Sequence edits to a minibinder against a ubiquinol-cytochrome c reductase iron-sulfur subunit

The target is the ubiquinol-cytochrome c reductase iron-sulfur subunit from Leptolyngbyaceae.

Target sequence: MNRRRLLVWLGWGSVGAWLSGIASLLTGCAPKSGEDAEGFARFVNLAVLDESGFILQDFFAKDPVIVVRDPADKNVIHAVNALCTHQQCLVNWQQDKAVFVCPCHGSTFAPDGKYLQGPAKAALQTFPTKIHEDDVWVKAD

Starting binder: DRIKEKFKKLLEYEDITVDKEDRDEKGYAYVRVYSDGKRYAIFRAPLENRKKLKEIAKELEEEGYFVTEYIRLEDGLYAPLKD

Computed backbone of the complex, before any changes:
């Protein structure tokens, strides 16, 4: 298992990405698999998000993306880069305090990624979201 | 290493493993452990054994580690580990 997983990762990151890039360029129209015309891709079912409290995807974009529903405005869903702006540890969501917390040095961020306190001193990158057919869609880099 | 020695009994008779790299396997629960500003270890067990992972997480928090607990739903997709 570990060797198969590692080979797939290395092939995807090194060789696979190169070969996919060449094939896409040669066809003259690079398909953006899973994205709509505006660059949104399906992230997670909305009911699954609400049952869980947060959903994190490691490979949705260049960096991991974490999604929550705004606890103060139920019409708003936030998608942010899950890498803390200090030293790139994955942030965690504390639902009872409505903050993202970096576990490495304790920086905190608002649901919309705004910096609140700690050594990070900068906001998390944010991404546009929409709800389509009961799913959360996110436009990431 | 030191974490493997501390939890040796739990690792012997539950399908619990400890790795220093993230593991992305469906049907498993994960505890990521942070120390000194870095991800230190990942404990992994089948979902039916998640109670043991929660015990490990609690002991590590009491020792001053920061821990995060997940379930992998699919394709690198993580949710909080629920009871």

Every structure and binding outcome described here is computed rather than measured.

Step 1. A79P edits a binder strand residue that grazes target S52, F54 and I55. This binder is predicted to bind far more weakly than the incumbent, which is the starting design. It has no reliable pose. Proline lacks a backbone NH and restricts backbone angles, so it probably distorts the strand.

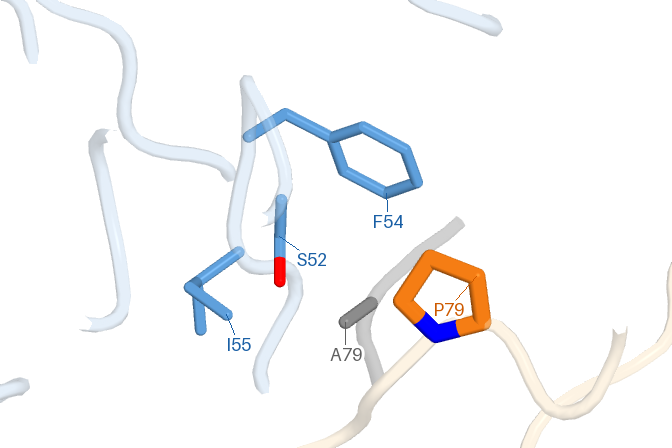
A79P near target S52, F54 and I55, with the old side chain gray, the new one orange and target residues blue. Throughout, dashed lines are the polar contacts of just the one model drawn; a bond that most other predictions lack is treated as absent in the text.

Step 2. G37L replaces a binder loop glycine in slight contact with target C89, C104 and H105. The resulting binder is expected to grip the target much less firmly than the incumbent. Its placement is uncertain. Leucine may not fit this close to the target, or the loop may need the flexibility of glycine.

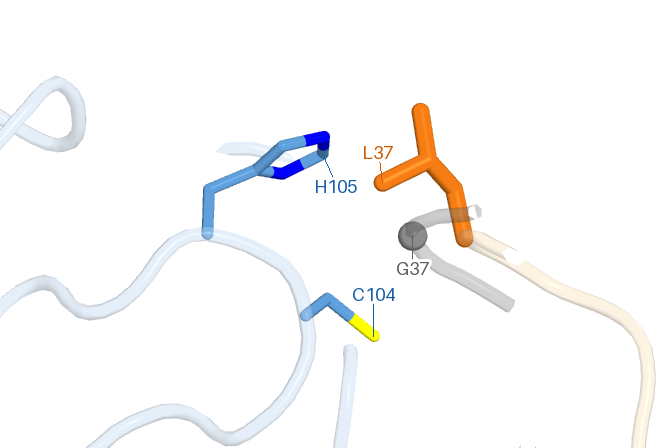
G37L overlaid on the earlier pose, with target C104 and H105.

Step 3. Y34V edits a binder strand residue that rests against target P103 and C104. The modelled complex is looser than with the incumbent. No dependable pose emerges. Aromatic rings stack well on proline, and valine is probably too short to replace that contact.

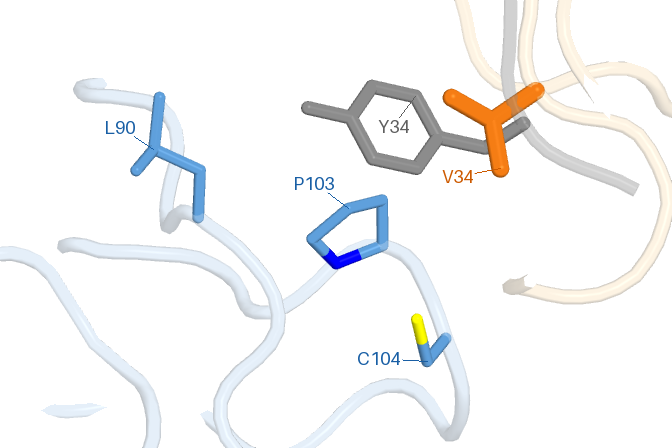
Y34V with target L90, P103 and C104.

Step 4. Y34W exchanges the same ring, which lies on target P103 and C104, for a larger one. This binder is predicted to bind about as strongly as the incumbent, and Y34 stays. Tryptophan keeps both contacts and also reaches target C89. A broad aromatic face appears sufficient here, with no evident need for the tyrosine hydroxyl.

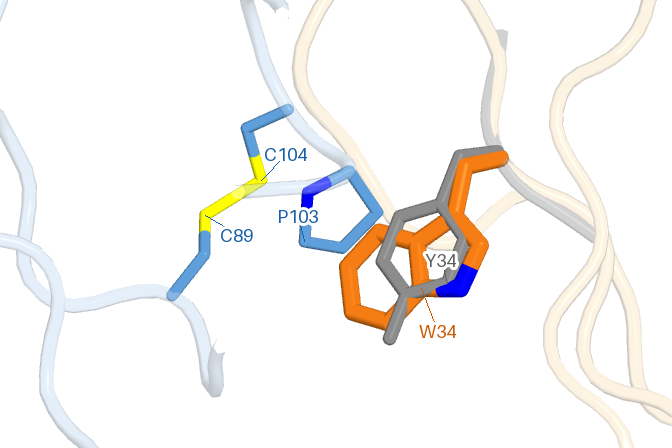
Y34W with target C89, P103 and C104, the old binder overlaid on the new pose.

Step 5. L77R puts a charge at a binder strand position that packs against target I55 and Q57. It yields a binder with a far weaker computed grip than the incumbent. The prediction does not settle on a pose. The likely cause is that a long, charged side chain is poorly suited to covering the nonpolar I55.

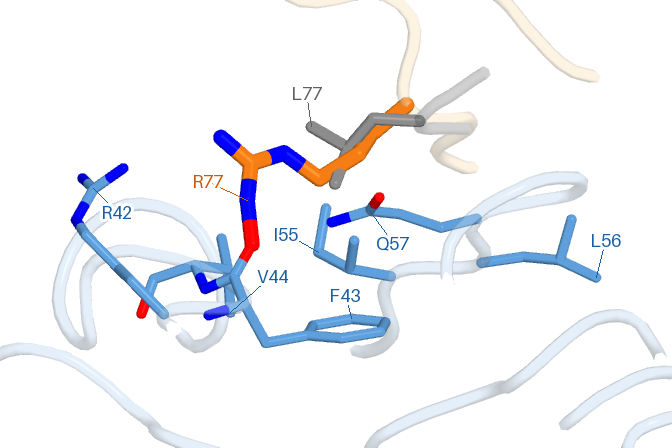
L77R with target R42, F43, V44, I55, L56 and Q57.

Step 6. D24Y replaces a binder loop aspartate that only brushes target F59. The complex is predicted to be tighter, and this design becomes the incumbent. Y24 makes no stable target contact, and binder Y70 loses its packing against target F54, so the contacts do not explain the gain. Removing a negative charge from the neighbourhood of target D58 may contribute.

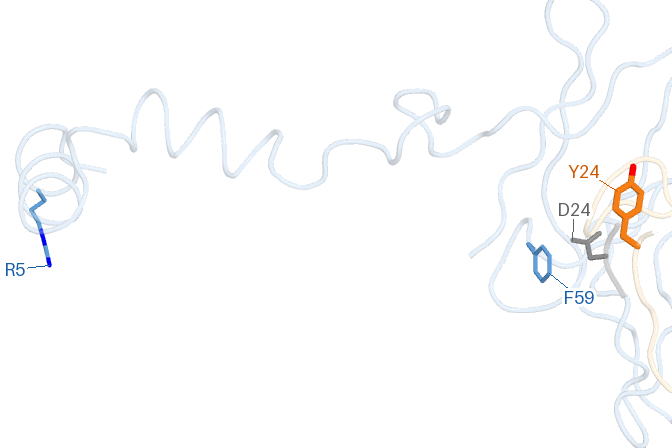
D24Y with target R5 and F59.

Step 7. Y34H places a smaller ring at the binder position covering target P103 and C104. This binder is predicted to bind far more weakly than the incumbent. The pose shifts, and histidine keeps P103 but loses C104. Taken with valine and tryptophan, this suggests that the site needs a large, mostly nonpolar ring.

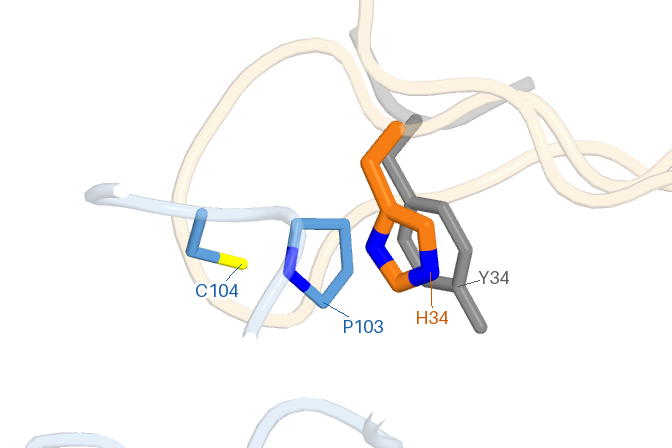
Y34H with target P103 and C104, the old binder overlaid on the new pose.

Step 8. L73I edits a binder strand residue in marginal contact with target V48 and I55. The edited binder is expected to hold the target much less firmly than the incumbent. Isoleucine makes the same light contacts, which leaves the loss unexplained. Its branch next to the backbone may disturb the binder's own packing.

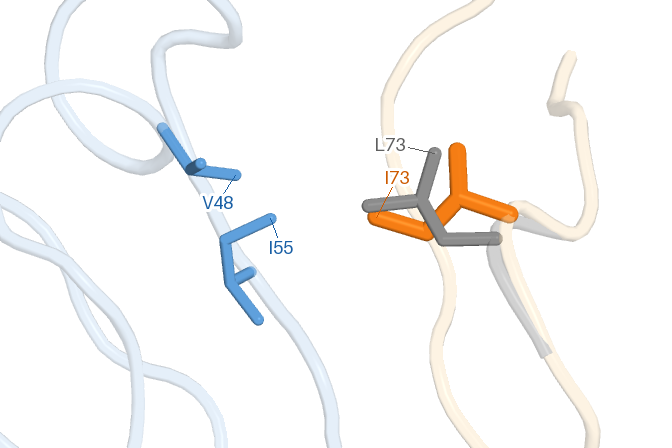
L73I with target V48 and I55.

Step 9. G76L replaces a binder loop glycine whose backbone hydrogen-bonds to the backbone of target D58. The modelled complex is far looser than with the incumbent. The binder cannot be placed with confidence. Glycine can adopt backbone angles that are costly for leucine, and the loop probably needs them to present this hydrogen bond.

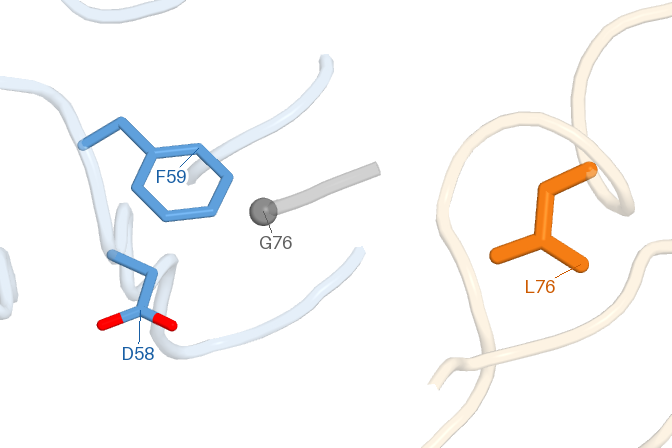
G76L overlaid on the earlier pose, with target D58 and F59.

Step 10. D75N neutralizes a binder loop residue that grazes target F59. This binder is predicted to bind more weakly than the incumbent. Asparagine keeps the faint contact, so the interface offers no clear cause. The carboxylate may help to stabilize the binder's loop.

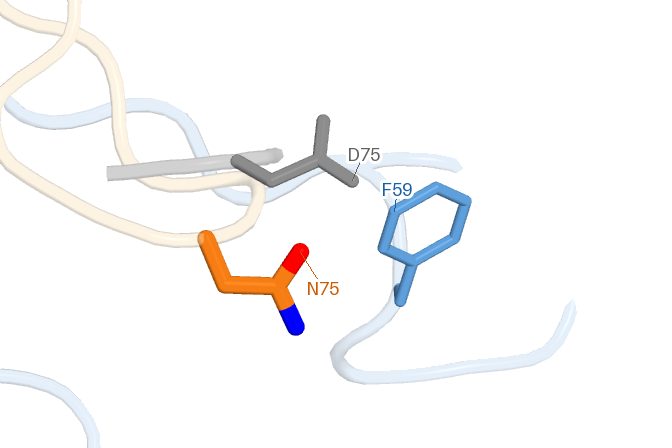
D75N with target F59.

Step 11. D75A shortens the same aspartate, at the edge of target F59, to a methyl group. It yields a binder whose computed grip is less firm than the incumbent's. Alanine has no persistent target contact. Since asparagine keeps the contact and also loses ground, the missing charge is the more plausible shared cause.

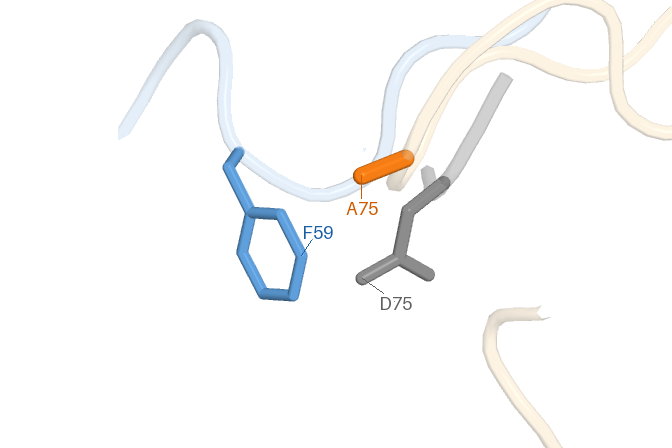
D75A with target F59.

Step 12. A79F introduces a ring where the binder's alanine lightly meets target S52, F54 and I55. The complex is predicted to be much looser than with the incumbent. No trustworthy pose results. There is probably too little room for a ring, so the slight contact of alanine need not signal an empty pocket.

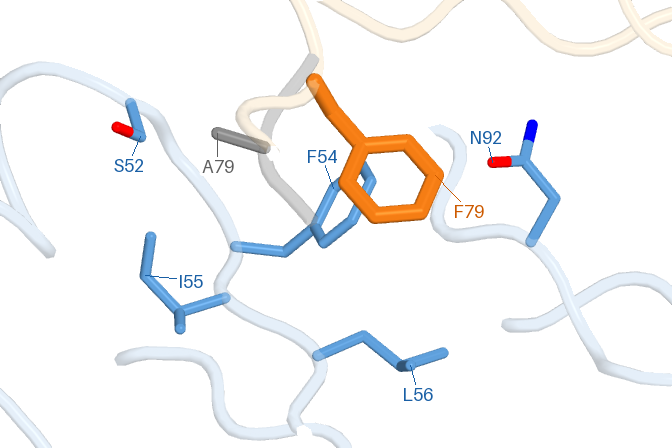
A79F overlaid on the earlier pose, with target S52, F54, I55, L56 and N92.

Step 13. F66M edits a binder strand residue that lies against target P103 and G106 in the incumbent. This binder is predicted to bind more strongly and becomes the incumbent, carrying D24Y and F66M. Methionine keeps P103 but not G106, so added contact does not account for the gain. Its flexible chain may fit the proline more easily than a rigid ring does.

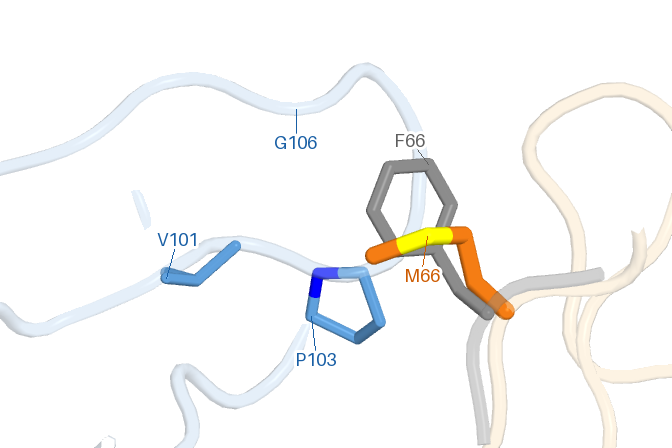
F66M with target V101, P103 and G106.

Step 14. M66V shortens the binder side chain that now rests on target P103. The resulting binder is expected to grip far less firmly than the incumbent. Valine still touches P103, so the contacts alone do not explain the drop. Methionine and phenylalanine both reach farther, which suggests that length matters as well as nonpolar character.

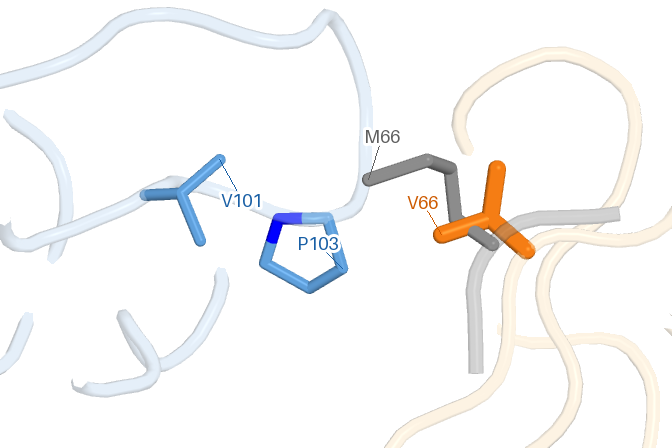
M66V with target V101 and P103.

Step 15. Y78S edits a binder strand residue that packs against target L56 and D58 and shares a backbone hydrogen bond with L56. The modelled complex is tighter, and this design becomes the incumbent. Serine keeps the hydrogen bond but gives up the packing. Binder Y24 now lies against target D58 and F59, although binder D22 also comes close to the like-charged D58. Removing the ring may let the loop bearing Y24 settle onto the target.

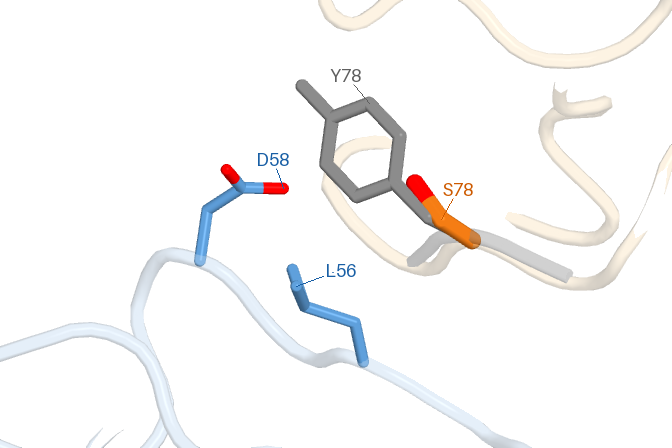
Y78S with target L56 and D58.

Step 16. A79L enlarges the binder alanine that skims target S52, F54 and I55. This binder is predicted to bind far more weakly than the incumbent. Leucine packs against S52 alone. Binder S78 gains packing on target L56, and binder D22 is no longer close to target D58, but neither change compensates. As with phenylalanine, bulk probably interferes with the seating of the strand.

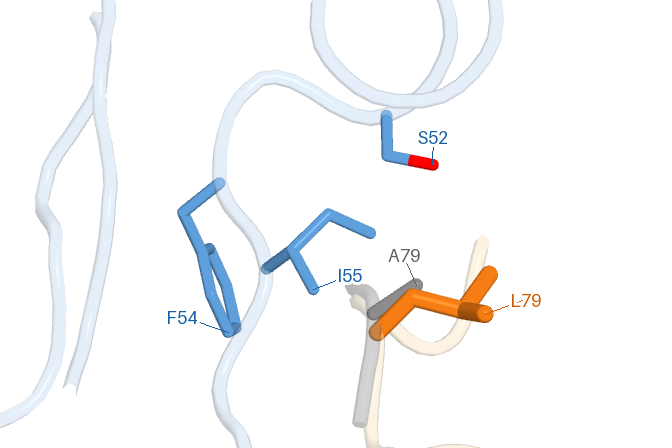
A79L with target S52, F54 and I55.

Step 17. Y24I replaces the binder ring that now contacts target D58 and F59. It yields a binder with a weaker predicted grip than the incumbent. Isoleucine keeps F59 but loses D58. The longer, flatter tyrosine probably spans this part of the target loop better.

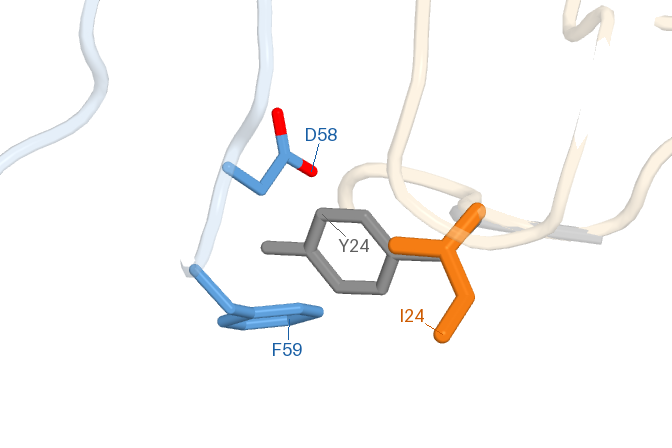
Y24I with target D58 and F59.

The best design overall is the incumbent from step 15, which carries D24Y, F66M and Y78S. It is predicted to bind far more strongly than the starting design, and its interface is modelled with confidence.

Final binder: DRIKEKFKKLLEYEDITVDKEDRYEKGYAYVRVYSDGKRYAIFRAPLENRKKLKEIAKELEEEGYMVTEYIRLEDGLSAPLKD

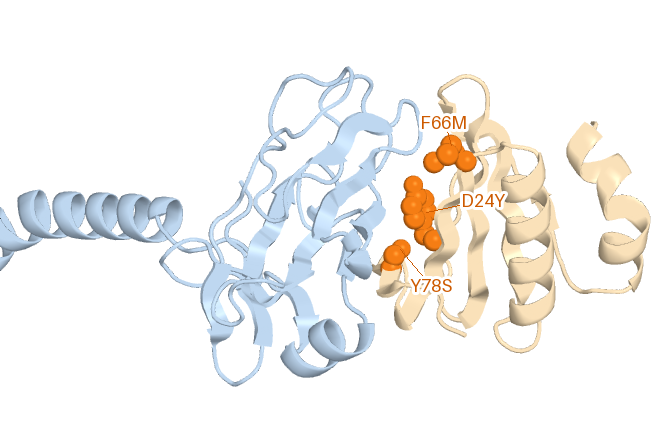
The whole final complex, with the target pale blue, the binder pale orange and side chains that differ from the start as orange spheres.

The predictions favor a binder whose residues 76 to 80 run along target F54 to D58. Binder G76 and S78 make backbone hydrogen bonds to target D58 and L56, while binder L77 covers target I55 and Q57. The preferred residues are glycine at 76, nonpolar leucine at 77, serine rather than tyrosine at 78, and alanine at 79. Binder P80 rests on target S52 and F54, and binder K82 hydrogen-bonds to the backbone of target E51, although neither was varied.

Around target P103 and C104, the predictions favor a large aromatic at binder position 34, either tyrosine or tryptophan, and a long nonpolar side chain at 66, where methionine does best. Binder T68, also untested, adds packing on target N92 and P103. At target D58 and F59, tyrosine is preferred at binder position 24. Binder R72 forms a salt bridge with target D58, while the nearby like charge of binder D22 remains an untested liability.

The predictions disfavor proline or bulk at binder position 79, arginine at 77, leucine in place of G37 or G76, and smaller side chains at 34 and 66. They also favor keeping binder L73 and D75, where even conservative edits weaken computed binding despite only slight contact with the target.